# Reading a nanobody interface on a cupin, swap by swap

The surface this nanobody covers is a patch of beta strands and adjoining loops, dotted with charged side chains, on a cupin from Planctomycetota. All structures and binding effects here are computed, and however believable, none is measured.

Target, possibly one domain of the protein: MAGVGTKKVFEDDLISVWHMDLEPGEEVGQHTHKRDYVVRIVAGATLEVFGPEGESLGTVDFEAGGAVSFRIDGDQITADRPGYPVVPATHNARNVGTTTFREVLIEFKT

Starting nanobody: QVQLVESGGGLVQAEGSLRLSCLVSGDDFSDDNVGWYRQAPGKQREFVARIDEDDNPYYADSVRGRFTISKDNSKKTLYLQMGSLQPEDTAVYYCRLVSDDEYWGQGTQVTVSS

Computed backbone of the complex, before any changes:
């Protein structure tokens, strides 16, 4: 099962920090979020999200800047931002846009 | 130091096949995220295929069923078998390796004529 990012760049007892870079057409791979996390979008794109059976859950437009926190509640994830759907904790995402997507993801261990 | 050297590009007729190779030196290849990306003239670089650190393959929709990615850890070589090539596959193909850092090769040209 894929990790939550392209490269883990830092880890200690409190957090893990990941970078994720997706070129147009690239997908993360199906992965499971087990811990709360925060994402900062460095370069935005449109991502299509897929549930654990490969079903499309729609697209999300991400713009550079800001941060969004995500909470794990059982098998689901909720965002601390209006307009984000509740999605399965196990999912995949694909860059369906024309620009590189870049994010920094901070995963909390407690 | 890490180096990636692509080879196997060239001119091929439509519906033809090519096999690209990427030789990696200066890194432990077996647990890295490795893949192929391409850039056609006047376009953004786009994803083609990769193998993640757990050896799972991934493909862009445009190449699924036609291209096969594989690797040989003993030779530290990443491969891309390209079949049923079409003119829209014409591009410079780049090898990428992600370990502690991200590394790119210089690219190999693939040209598909009709």

Numbering runs sequentially along each chain, not by an antibody scheme. Every swap is in the binder, and each step is compared with the baseline, the best design so far.

## Step 1: R50F/D100E

What follows from an aromatic ring in CDR2 and a longer acid in CDR3?

Prediction: Computed binding goes down sharply. In the baseline, R50 forms a salt bridge with target E26 and hydrogen-bonds to the backbone of E27 and V28, while D100 has a backbone hydrogen bond to target K7. Phenylalanine cannot supply arginine's polar bonds, a likely cause, though the variant's placement is uncertain.

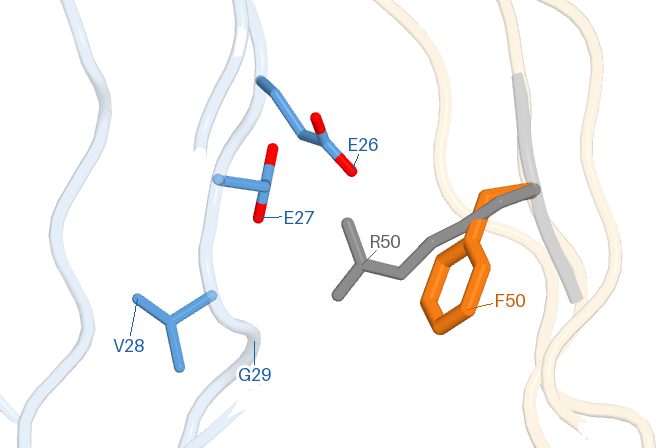
R50F overlaid on the baseline pose near target E26, E27 and V28, with the old side chain gray, the new one orange and target residues blue. These views use one predicted model apiece and draw its polar contacts as dashes; the discussion ignores those that don't recur across predictions.

## Step 2: R96G/S99T

What if CDR3 sheds an arginine and gains a threonine?

Prediction: A large predicted loss, with no dependable bound structure. Glycine removes the salt bridge from R96 to target E26, whereas S99 only grazes target K7. The missing charge is the likelier culprit, but neither swap is tested alone.

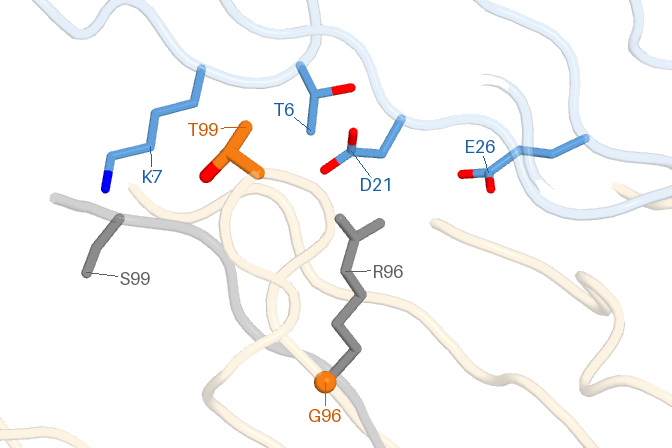
R96G/S99T overlaid on the baseline pose beside target K7, D21 and E26.

## Step 3: D100T/D101Y

How much do these neighbouring CDR3 acids matter?

Prediction: Predicted binding is unchanged. T100 merely brushes target K7, without the old backbone hydrogen bond, and Y101 gives up the salt bridge to that lysine. Both contacts seem dispensable.

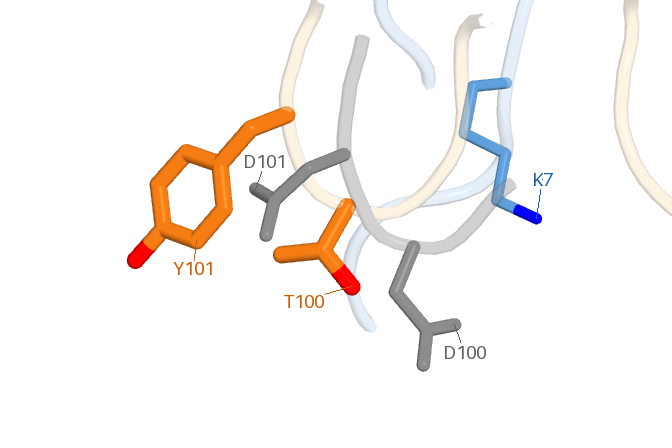
D100T/D101Y near target K7.

## Step 4: Y59D/D100Y

What happens when CDR2 and CDR3 trade a tyrosine and an aspartate?

Prediction: Predicted affinity decreases, and the binding mode becomes uncertain. Y59 lies at the fringe of target E27, so aspartate there may bring repulsion. Tyrosine at 100 may also be too bulky for a spot near target K7 that accepts threonine.

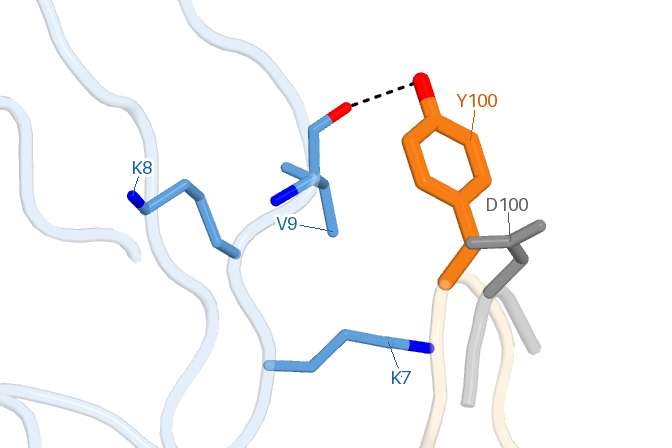
D100Y near target K7, K8 and V9.

## Step 5: Y58K/S99F

How do a CDR2 lysine and a CDR3 phenylalanine fare?

Prediction: Predicted binding is greatly reduced. The baseline's Y58 rests against target E27 and G29, and S99 skims target K7. Lysine might suit the nearby acid and phenylalanine might crowd the strand, but without a reliable pose their effects stay unresolved.

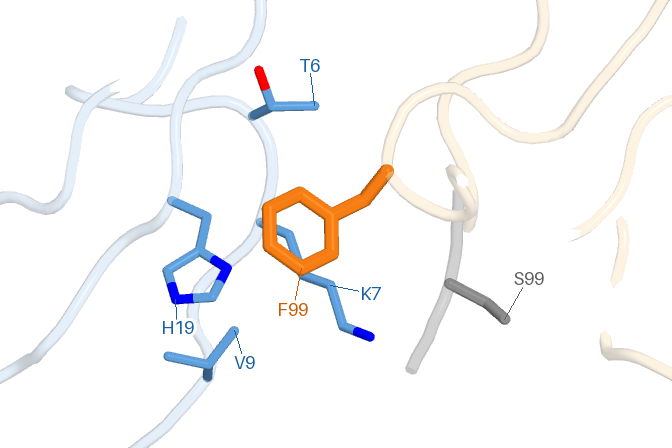
S99F overlaid on the baseline pose beside target T6, K7, V9 and H19.

## Step 6: R50Y/D52P

What do tyrosine and proline do in CDR2?

Prediction: Predicted affinity decreases steeply, leaving no trustworthy placement. Tyrosine can donate a hydrogen bond but lacks the charge R50 offers target E26. D52 hardly reaches target A2, although proline could distort the binder's loop.

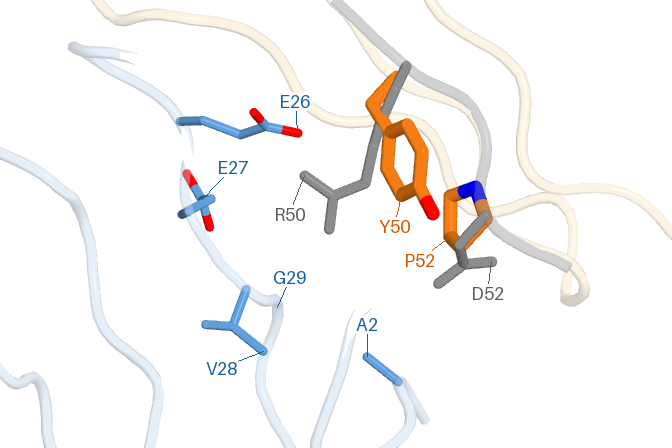
R50Y/D52P overlaid on the baseline pose beside target A2, E26, E27 and V28.

## Step 7: D52T/D101E

What comes of threonine in CDR2 and a lengthened acid in CDR3?

Prediction: The predicted loss is large, and the pose unsettled. The contacts do not explain it: D52 is marginal to target A2, and glutamate keeps the charge D101 presents to target K7. Since position 101 accepts tyrosine, D52 may help shape CDR2.

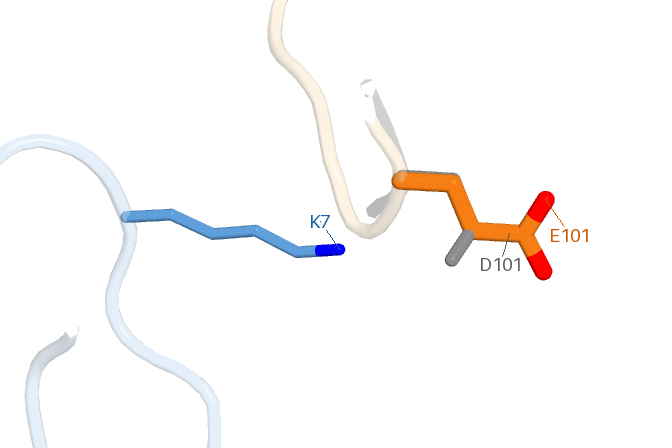
D101E overlaid on the baseline pose beside target K7.

## Step 8: R50V/Y58H

What about smaller side chains at these CDR2 positions?

Prediction: Computed binding goes down, and no clear arrangement emerges. Valine cannot bridge to target E26, and histidine alters the ring lying against target E27 and G29. Every replacement of R50 accompanies a loss, implicating the arginine, though always alongside another swap.

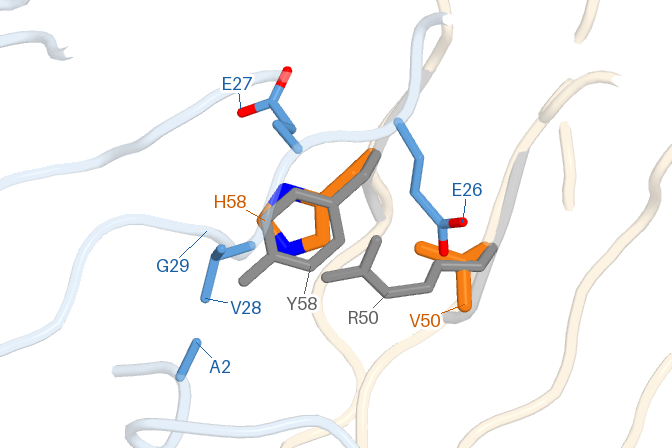
R50V/Y58H overlaid on the baseline pose beside target E26, E27 and G29.

## Step 9: D28T/Y58I

How do branched side chains behave in CDR1 and CDR2?

Prediction: Predicted affinity holds steady. Position 28 makes no lasting target contact either way, and I58 trades tyrosine's packing for a light touch on target V28 and G29, so the ring appears optional. Elsewhere, binder S99 gains a backbone hydrogen bond to target K7, while framework D61 nears the like-charged target E27.

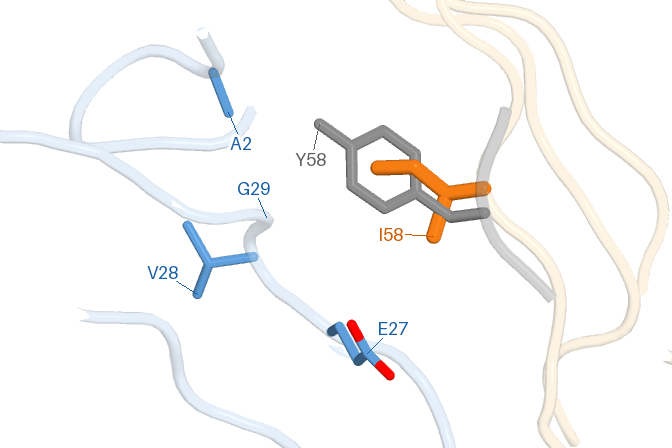
Y58I near target E27, V28 and G29.

## Step 10: D54N/Y58L

What if CDR2 takes an amide and a leucine?

Prediction: Predicted binding is reduced, with the pose in doubt. D54 only skirts target M1, and leucine, like isoleucine, removes the ring from target E27 and G29. Branching or the lost charge could matter, but the contacts cannot say which.

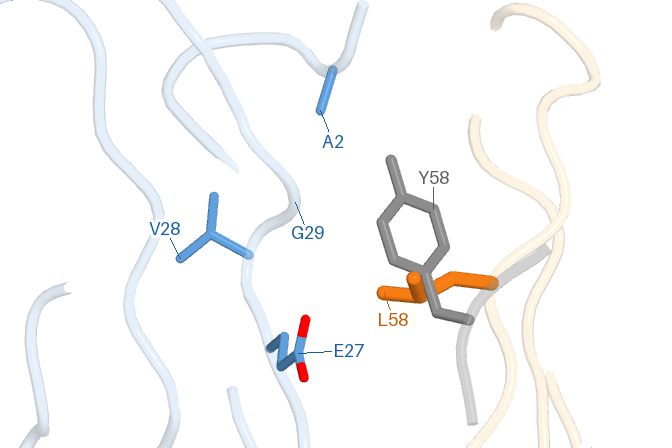
Y58L near target E27, V28 and G29.

## Step 11: N33T/E102I

What results from threonine in CDR1 and isoleucine in CDR3?

Prediction: A large predicted gain, and this becomes the baseline. E102 sits close to target D21, acid against acid, whereas I102 nestles against that residue. Relief of repulsion is the probable reason, though not an isolated one, since T33 also drops asparagine's faint contact with target T6.

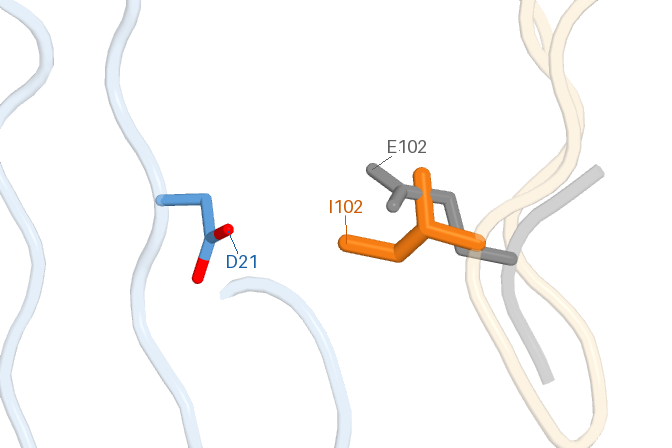
E102I beside target D21.

## Step 12: Y58I/V98Q

What does isoleucine in CDR2 do alongside glutamine in CDR3?

Prediction: Predicted binding is improved, and both swaps join the baseline. V98 leans on target T6 and K7; Q98 hydrogen-bonds to T6 and D21 while lying against K7 and D21. I58 only brushes the target loop, and its neutral showing in step 9 suggests that glutamine's amide drives the gain.

Other contacts shift too. Binder D31 gains a backbone hydrogen bond to target K7, T33 bonds to the backbone of target T6, and E53 forms a salt bridge with K7. Framework R45 loses its bridge to target E23.

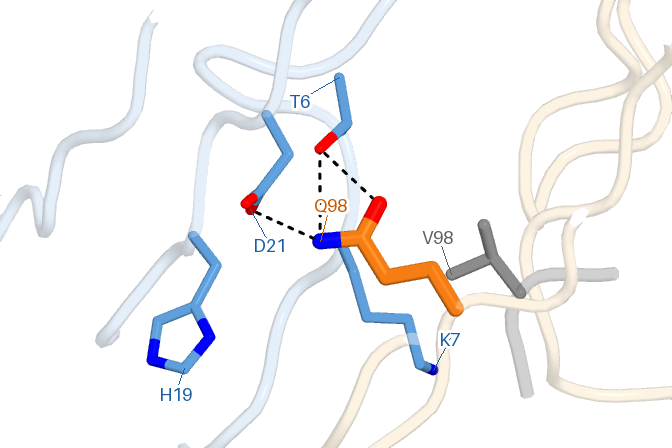
V98Q among target T6, K7, H19 and D21.

## Step 13: P57T/D100V

What happens with threonine in CDR2 and valine in CDR3?

Prediction: Computed binding stays level. Position 57 remains off the interface. D100 now just grazes target V9 and H19; V100 makes a backbone hydrogen bond to H19, but binder E53 loses its bond to the backbone of target K8, perhaps an even trade.

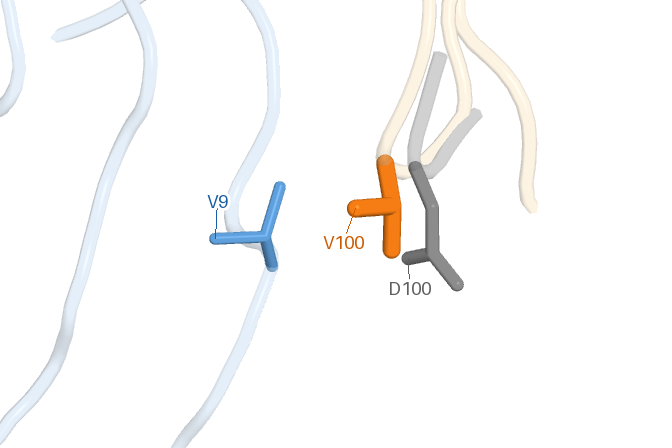
D100V near target V9.

## Step 14: S30E/D100V

And if that valine comes with an acid in CDR1?

Prediction: There is no predicted gain or loss. Neither residue at 30 engages the target steadily, and V100 skims target V9 and H19 as aspartate does.

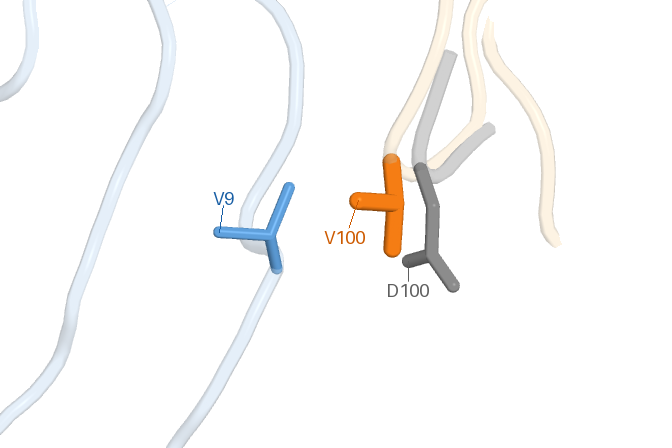
D100V beside target V9.

## Step 15: V34L/D100V

What if its partner is a CDR1 leucine?

Prediction: Predicted binding is unchanged. Position 34 stays out of steady contact, and V100 again gains the backbone bond to target H19 as binder E53 loses its bond to target K8. Position 100 seems not to need a charge.

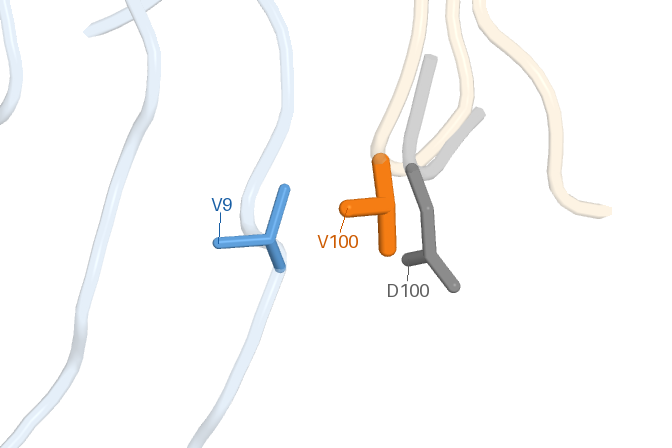
D100V with target V9.

## Step 16: E53Y/R96K

What do tyrosine in CDR2 and lysine in CDR3 bring?

Prediction: Predicted affinity stays about the same. Y53 exchanges bonds to target K7 and K8 for packing against target W18. R96 bridges to target E26 and bonds to the backbone of D21; K96 instead forms a salt bridge with D21. Binder D32 picks up a bridge to K7, while Q98 loses its hold on D21 and its packing against K7. The changes apparently balance.

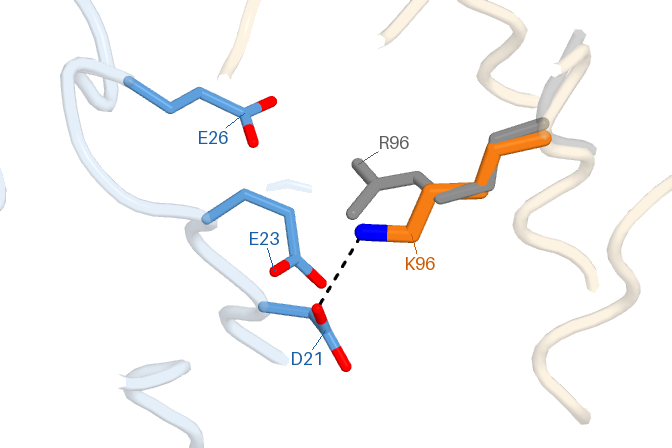
R96K near target D21, E23 and E26.

## What this target wants

The best design comes from step 12 and carries N33T/Y58I/V98Q/E102I, with a confidently modelled interface and a large predicted gain over the start.

Final nanobody: QVQLVESGGGLVQAEGSLRLSCLVSGDDFSDDTVGWYRQAPGKQREFVARIDEDDNPIYADSVRGRFTISKDNSKKTLYLQMGSLQPEDTAVYYCRLQSDDIYWGQGTQVTVSS

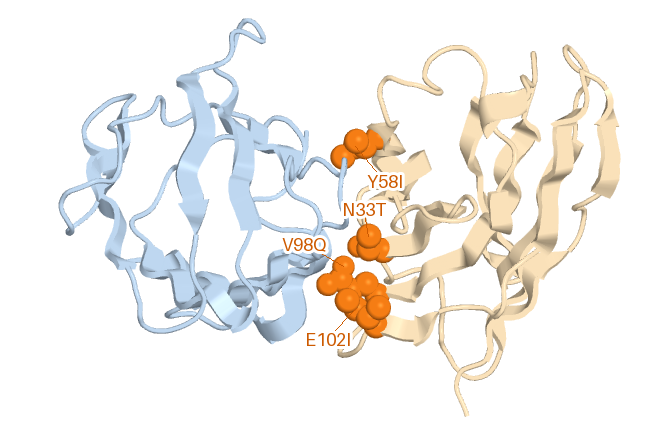
The final complex, with the target pale blue, the binder pale orange and the side chains changed by N33T/Y58I/V98Q/E102I as orange spheres.

The predictions favor positive charge facing the target's acids: arginine at binder 50 for E26, and arginine or lysine at 96. Near target D21, they favor a neutral hydrogen-bonding side chain at 98 and a nonpolar one at 102. Binder D31, T33 and E53 hold the target strand from T6 to K8. The framework aromatics Y37, F47 and W104, never varied, cover the loop from E23 to E26.

Position 58 tolerates isoleucine, and 100 tolerates threonine or valine. The predictions argue against an acid at 102 and against removing the charge at 50 or 96, and they suggest caution at 52 and 99. Because every swap comes paired, these assignments remain inferences.